# Fitting an antibody to a patch of acids and aromatics

Acidic side chains need polar partners to make up for the water they lose on binding, while aromatic and aliphatic ones favor close, dry contact. This site, on a bacterial C2H2-type domain-containing protein, mixes both kinds, and an antibody Fv has to accommodate them side by side.

The target: MYKCPVCGYKGLEAPPYESGSPSFEICPSCGTEFGYDDAETDHATLRHVWIEAGAKWWSSSTCPPPGWNPYEQLREAKLPSN

The starting Fv: VH: EVQLQQSGPELVKPGASVKMSCKASGYTVTKSIMHWVKQKPGQGLEWIGYINIKDGDTKYNEKFKGKATLTSDKSSSTAYMELSSLTSEDSAVYYCARGKTLKYWGQGTLVTVSA VL: DIVMTQSPATLSVTPGDRVSLSCRASQSVGLLLHWYRQKSHESPRLLIKYASLLSSGIPSRFSGSGSGSDFTLSINSVEPEDVGVYYCQNYLDYRVTFGSGTKLEIK

Backbone model:
């Protein structure tokens, strides 16, 4: 499993990038599509926007892990929460 | 280069149904979000809903529940919208648009409902 | 549902004018506010994403500002090609709402 560089979600099935090539996977937590959303907007900006909108779980087809807390996720990933 | 190609214009009678398509090219879009947007002549933009092409999951504007049905074919990177029980209020251009920022738009499909 | 109110409804200007278009949301949308221009007989074009970030290929005369519920699109020197309808759009809670639009005309 791989970590989302935007929100710190640890359950990605593929790395966001491999040898500079994007996966085009969508993170179920923050909804970032790697190679599309982050092509012109850096991960720190996407994180800030996600946090400012309430850091809500994106996917309607995948449930958050039990006890999911976006600020705990950020902290465990050593990413800023502000 | 990402492009969204929509099916051609439709002239249909009241009470009928119509199904239109939006095909993505330039990327593998097996996991993309595709939005659908209505625009009546001379009027603004109205969101219908989106579909996740990967798994067929949908979210609808409540106004369009029962009117619009969104489906997809992952293998061809194509999203579909079916409009049912057509009336003159459904005469509009219908756009597809990709992604969270709706950066890439199709050219629109004109639907004309005429007795 | 979030109501997006744009003002003015129509703006008639002379090329070279500086203009500002207002978009107000009925509740805070954070930075999830995008701006589009739609020219006659064309699809909408993304101008500004996340309130203030210029989309690629968009001239630098366009800028966006604001956060929360009050947003502004500015054009620092209007050109004839800027004629069209401008829409704001939010994406709060992964639902899309467009504003009513501002029509920009050249006198």
């Amino acid at each position: 499993m791989y970590k989302c560089p935007v929100c710190g979600y640890k359950g990605l099935e593929a790395p966001p990038y491999e040898s500079g090539s994007p996966s085009f996977e969508i993170c179920p937590s923050c909804g970032t599509e790697f190679g599309y959303d982050d092509a012109e907007t850096d991960h720190a900006t996407l994180r800030h926007v996600w946090i400012e909108a309430g850091a809500k779980w994106w996917s309607s087809s995948t449930c958050p892990p039990p006890g999911w807390n976006p600020y705990e996720q950020l902290r465990e990933a050593k990413l800023p929460s502000n | 280069e990402v492009q969204l190609q929509q099916s051609g214009p439709e002239l249909v009678k009241p009470g009928a149904s119509v199904k239109m398509s939006c095909k993505a090219s330039g990327y593998t879009v097996t996991k993309s979000i595709m939005h659908w947007v209505k625009q009546k002549p001379g009027q603004g933009l109205e969101w219908i809903g989106y579909i996740n092409i990967k798994d067929g999951d949908t979210k609808y504007n409540e106004k369009f529940k029962g009117k619009a049905t969104l489906t997809s074919d992952k293998s061809s990177s194509t999203a579909y919208m079916e409009l049912s029980s057509l009336t003159s209020e459904d005469s509009a251009v219908y756009y597809c648009a990709r992604g969270k920022t709706l950066k890439y738009w199709g050219q629109g499909t004109l639907v004309t409902v005429s007795a | 549902d979030i109501v997006m109110t744009q003002s003015p409804a129509t703006l008639s200007v002379t090329p070279g004018d500086r203009v500002s278009l207002s978009c107000r949301a009925s509740q805070s949308v954070g930075l999830l506010l995008h701006w589009y221009r739609q020219k006659s007989h064309e699809s909408p074009r993304l101008l500004i994403k996340y309130a203030s970030l210029l989309s690629s290929g968009i001239p630098s005369r366009f800028s966006g500002s604001g956060s929360g519920s009050d947003f502004t699109l500015s054009i620092n020197s209007v050109e004839p090609e800027d004629v069209g309808v401008y829409y704001c759009q939010n994406y709060l809670d992964y639902r899309v709402t467009f504003g009513s639009g501002t029509k920009l005309e050249i006198k």

Every structure and effect here is computed by a model, and none is measured. Binder residues are marked heavy or light and numbered sequentially along each chain, while unmarked residues belong to the target. Each variant is compared with the baseline, the best design so far.

## 1. Heavy 99 and light 56

My guess is that G to K at heavy 99, with S to N at light 56, weakens predicted binding. Heavy G99 only grazes Y36, whereas lysine packs on Y36 and D37 and forms a salt bridge with E33. However, the backbone hydrogen bond from heavy R98 to Y36 disappears, and light 56 trades its hydrogen bond with E40 for simple contact. The starting design remains the baseline.

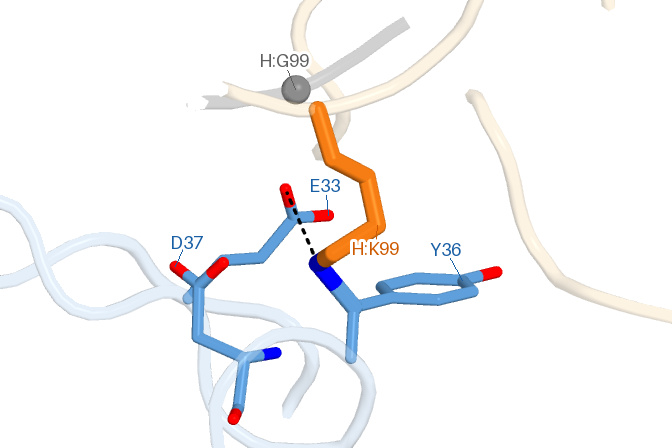
G to K at heavy 99 near E33, Y36 and D37, with the old side chain gray, the new one orange and target residues blue. These views use one predicted model apiece and draw its polar contacts as dashes; the text goes by what most predictions agree on, which may be fewer bonds.

## 2. Light 50 and 93

When you put in Y to K at light 50 and D to I at light 93, predicted affinity falls sharply. The tyrosine lay against L46 and V49, and the aspartate paired with K56. The model cannot place this variant reliably, so I can only suspect that charge suits that greasy patch poorly, or that K56 misses a polar partner.

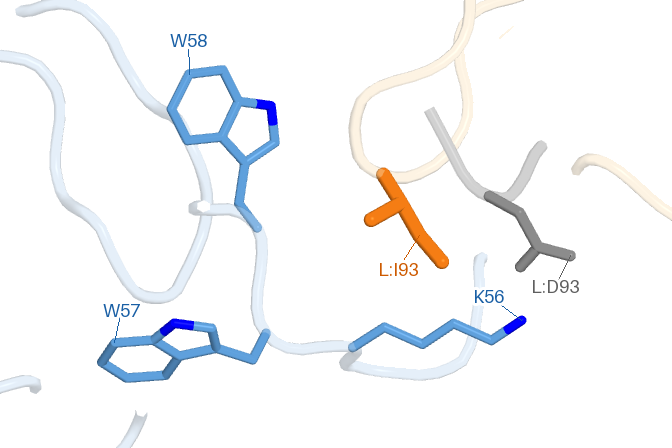
D to I at light 93, with K56, W57 and W58.

## 3. Heavy 28 and light 93

With T to D at heavy 28 and D to N at light 93, the predicted hold tightens. Heavy 28 moves from brushing F24 to packing against it. Light N93 replaces the salt bridge to K56 with a hydrogen bond, so a charge appears dispensable here. Heavy K54 also pairs with E13. Both swaps enter the baseline.

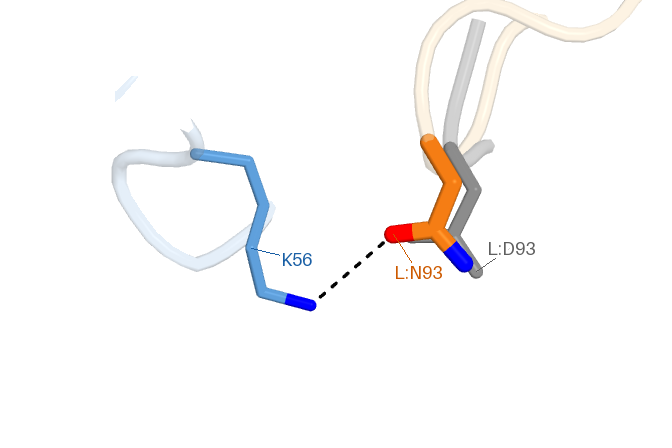
D to N at light 93, beside K56.

## 4. Heavy 52 and light 53

I expect N to Q at heavy 52, with L to I at light 53, to leave binding about unchanged. The longer glutamine settles against I26, which asparagine hardly reached, while light 53 stays at the fringe of T41 and T45. Heavy K31 loses a bond to the S23 backbone, perhaps offsetting the new packing. Neither swap is kept.

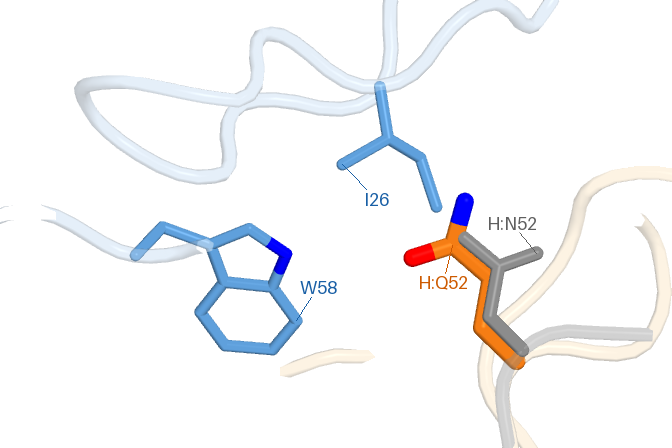
N to Q at heavy 52, near I26 and W58.

## 5. Heavy 27 and light 94

Put in Y to H at heavy 27 and Y to R at light 94, and predicted affinity roughly holds. Histidine covers F24 as tyrosine did. Arginine gives up K56 but still lies against W58 and bonds to its backbone. Both positions seem to have some latitude, and the baseline stays.

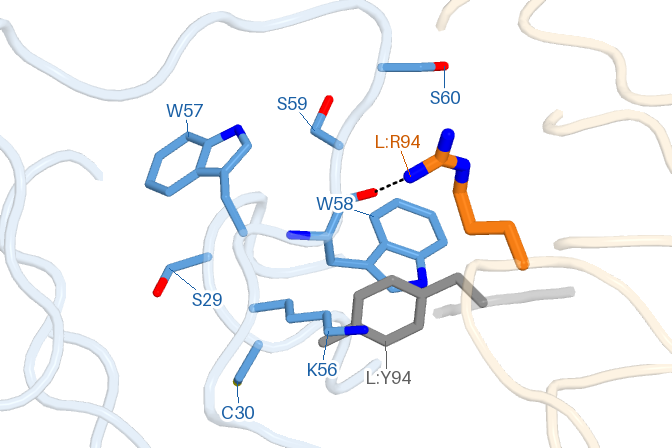
Y to R at light 94, with the stretch from K56 to S60.

## 6. Heavy 27 and light 32

With Y to W at heavy 27 and L to F at light 32, the modelled hold loosens. Tryptophan keeps F24 and also reaches Y36, and phenylalanine meets the same V49 and A53 as leucine. Heavy K54 loses a salt bridge to E25, but the local contacts do not explain the drop.

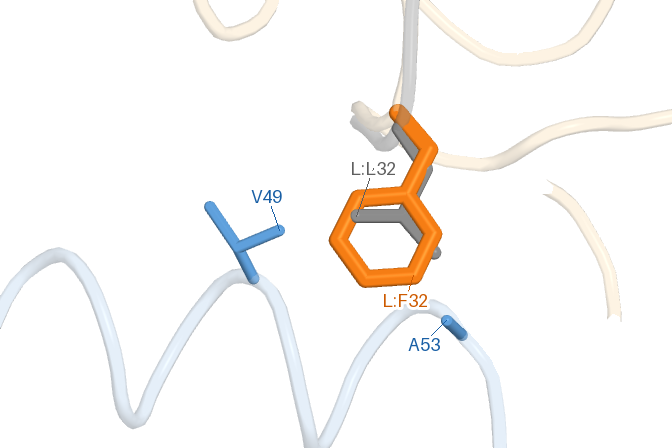
L to F at light 32, against V49 and A53.

## 7. Heavy 100 and light 30

My guess is that K to R at heavy 100, with G to A at light 30, strengthens predicted binding. Lysine already bonds to the C30 backbone. Arginine keeps that bond, adds one to the G31 backbone and forms a salt bridge with D37, plausibly because its broad guanidinium group can serve several acceptors. Alanine's methyl rests on E52 and A53 of the target helix, which glycine scarcely met. The pair joins the baseline.

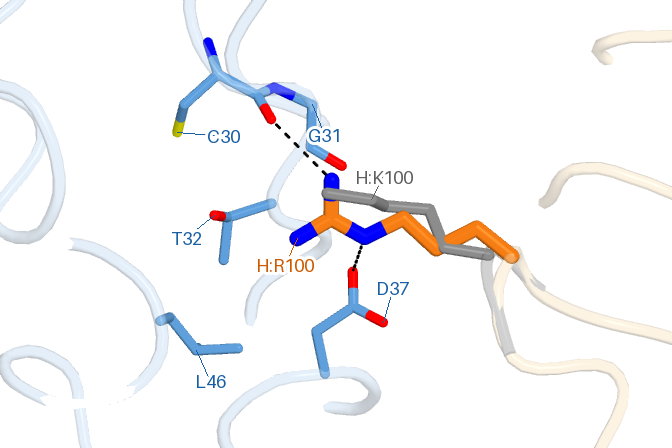
K to R at heavy 100, near C30, G31 and D37.

## 8. Light 30 and 91

When you introduce A to R at light 30 and Y to R at light 91, predicted affinity plunges. The alanine sat against the helix and the tyrosine just reached W58. No trustworthy structure emerges, so crowding or poorly paired charge is only a guess.

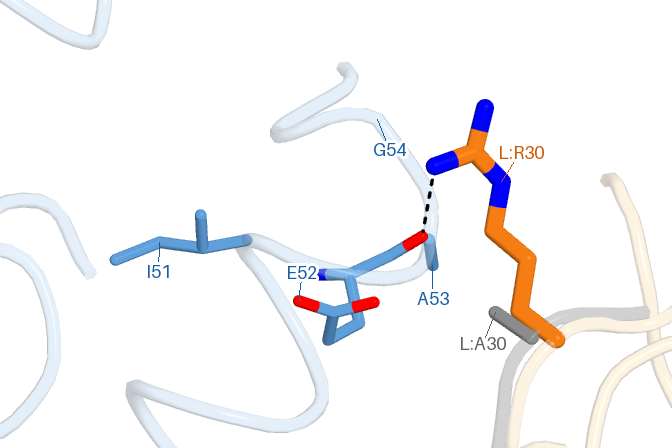
A to R at light 30, with E52 and A53.

## 9. Heavy 57 and light 94

With D to Y at heavy 57 and Y to H at light 94, the predicted hold tightens. The new tyrosine spreads over S60 and S61, where aspartate touched only S61. Histidine lets go of K56, packs on W58 and bonds to its backbone, much as arginine did in variant 5, but also hydrogen-bonds to S60. Either swap could supply the gain, and both are carried forward.

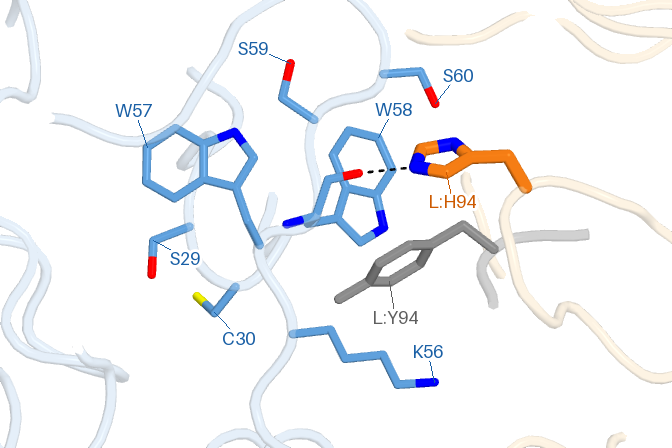
Y to H at light 94, with K56, W58 and S60.

## 10. Heavy 28 and light 30

I expect D to F at heavy 28, with A to V at light 30, to weaken binding. Phenylalanine packs on F24, which the aspartate by now only skims, and valine touches E52 as well as A53. Meanwhile light L31 loses V49 and light L32 loses A53, suggesting that the branched side chain nudges its loop off the helix.

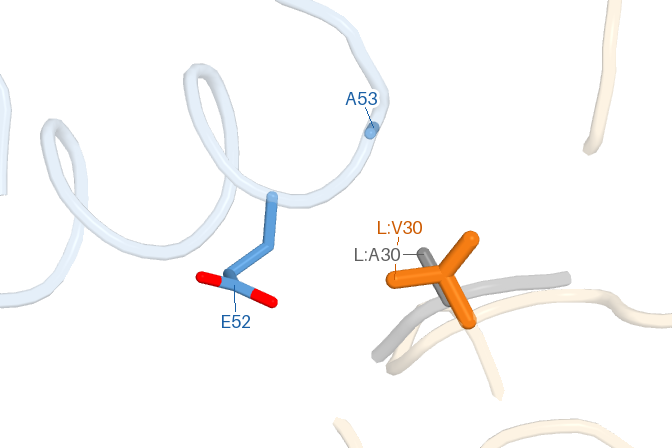
A to V at light 30, against E52 and A53.

## 11. Heavy 32 and light 30

Put in S to K at heavy 32 and A to W at light 30, and predicted affinity falls steeply. Serine lay at the edge of I26 and E33, and lysine only grazes E33, with no salt bridge. Tryptophan adds E52 to alanine's contact with A53. Bulk may be the problem, though the contacts do not show it.

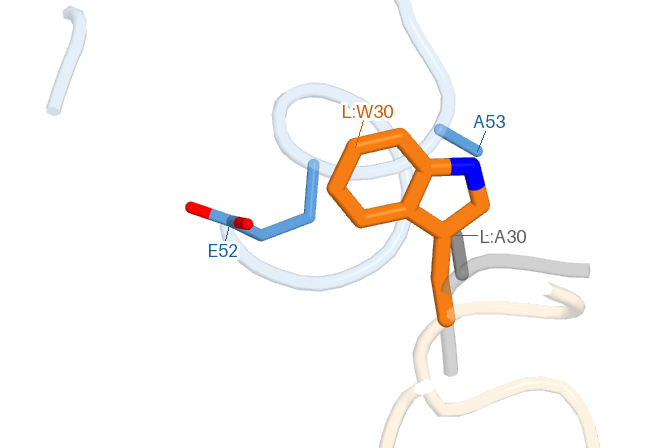
A to W at light 30, against E52 and A53.

## 12. Heavy 99 and light 30

With G to L at heavy 99 and A to V at light 30, the modelled hold loosens greatly. Valine shifts from A53 to E52. Leucine packs on Y36, but heavy R98 loses its backbone bond there, as in variant 1, and heavy R100 no longer packs on D37. A side chain at heavy 99 may distort the loop.

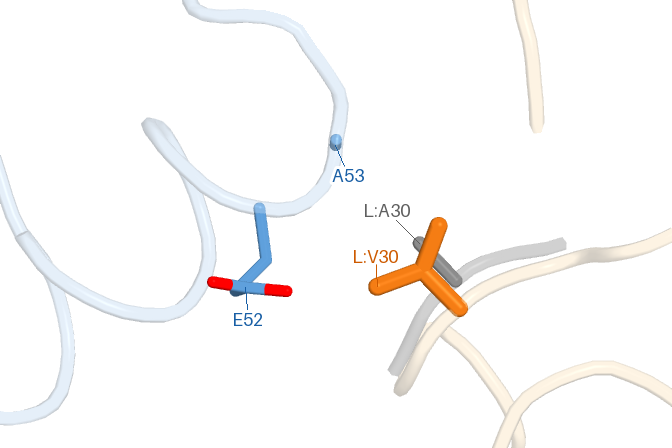
A to V at light 30, beside E52 and A53.

## 13. Heavy 100 and light 50

My guess is that R to L at heavy 100, with Y to L at light 50, greatly weakens predicted binding. Light 50 still meets V49. Heavy L100 packs on W58 but cannot replace arginine's bond to C30 or its salt bridge with D37, which is the likelier cost.

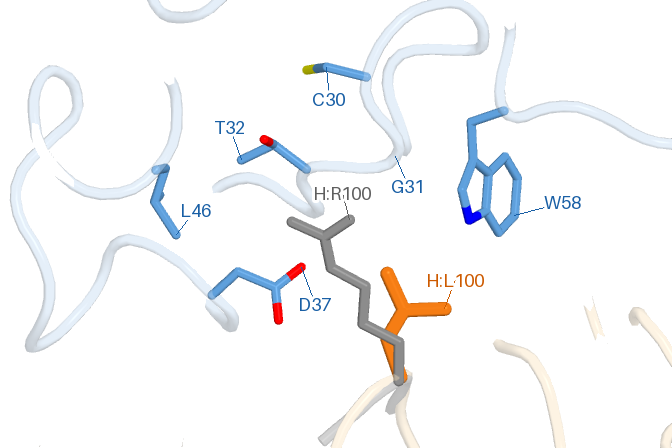
R to L at heavy 100, with C30, D37 and W58.

## 14. Light 32 and 53

When you put in L to S at light 32 and L to F at light 53, predicted affinity falls. Phenylalanine makes fuller contact with T45 than leucine did. Serine loses A53 and hardly reaches V49, probably leaving this nonpolar helix face less well covered.

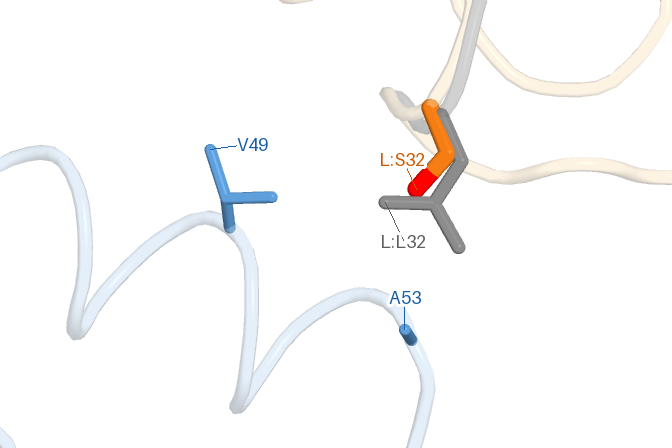
L to S at light 32, near V49 and A53.

## 15. Heavy 99 and 103

With G to Q at heavy 99 and K to S at heavy 103, the predicted hold loosens. Glutamine packs on Y36, and once more heavy R98 loses its backbone bond. Serine abandons lysine's salt bridge to E40 and its contacts with Y36. Heavy T101 also releases Y36, so the network around that tyrosine seems to unravel.

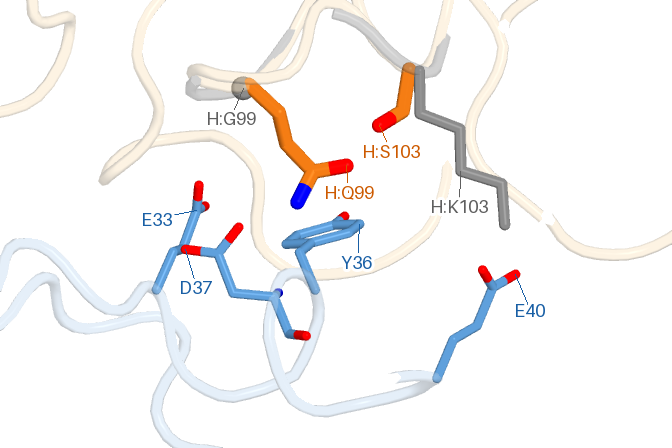
G to Q at heavy 99 and K to S at heavy 103, with E33, Y36, D37 and E40.

## 16. Heavy 27 and 100

I expect Y to F at heavy 27, with R to H at heavy 100, to weaken binding. Phenylalanine preserves the F24 contact. Histidine bonds to the G31 backbone and touches W58, but loses C30 and D37. Shorter and mostly neutral, it looks like a poor substitute for arginine.

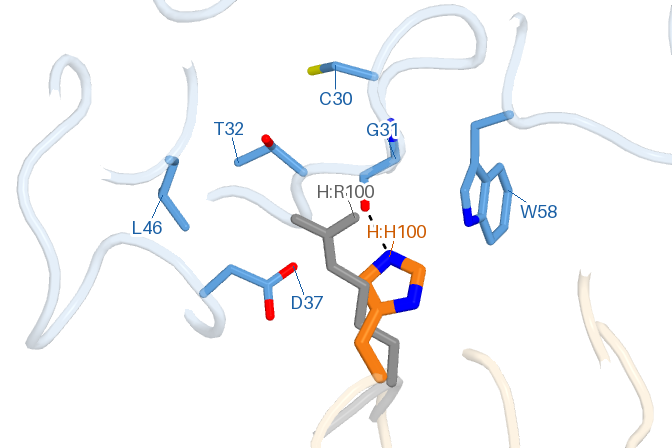
R to H at heavy 100, with C30, G31, D37 and W58.

## 17. Heavy 98 and 100

Put in R to K at heavy 98 and R to G at heavy 100, and predicted affinity drops sharply. Lysine rests on Y36 without arginine's backbone bond or its salt bridge to E33. Glycine gives up C30, G31 and D37. The Fv shifts on the target, and heavy T101 and K103 lose their bonds to Y36, as if the arginines had anchored the loop.

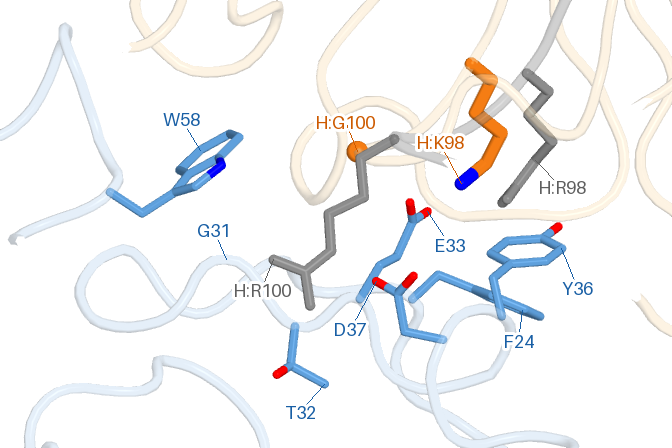
R to K at heavy 98 and R to G at heavy 100, with G31, E33, Y36 and D37.

## What this target wants

The best design is variant 9, with a confidently modelled interface and much stronger predicted binding than the start. It carries heavy D28, Y57 and R100, and light A30, N93 and H94.

Its sequence: VH: EVQLQQSGPELVKPGASVKMSCKASGYDVTKSIMHWVKQKPGQGLEWIGYINIKDGYTKYNEKFKGKATLTSDKSSSTAYMELSSLTSEDSAVYYCARGRTLKYWGQGTLVTVSA VL: DIVMTQSPATLSVTPGDRVSLSCRASQSVALLLHWYRQKSHESPRLLIKYASLLSSGIPSRFSGSGSGSDFTLSINSVEPEDVGVYYCQNYLNHRVTFGSGTKLEIK

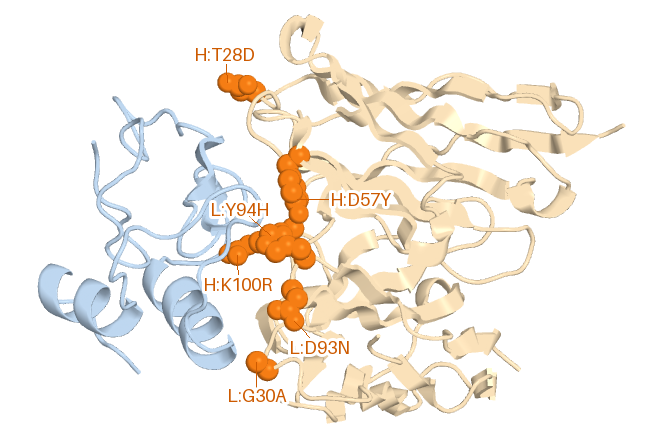
The final complex, with the target pale blue, the binder pale orange and side chains that differ from the start as orange spheres.

Because swaps came in pairs, preferences at single positions are inferences. The predictions favor long, positive side chains facing the acids: heavy R98 at E33, heavy R100 at D37, and heavy K103 and light K49 at E40. Between the arginines they favor heavy G99, which seems to preserve the loop's hydrogen bonding to Y36.

On the helix around V49 and A53, they favor a small light A30 beside nonpolar light L31, L32 and Y50. Rings suit the outer contacts, with heavy Y27 on F24, heavy Y57 over S60 and S61, and light H94 at W58 and S60. A neutral, polar asparagine serves at light 93.

The predictions argue against a side chain at heavy 99, anything larger than alanine at light 30, and giving up the heavy chain's salt bridges to E33, D37 and E40. Extra packing often comes with weaker predicted binding here, so check what a swap costs its neighbors.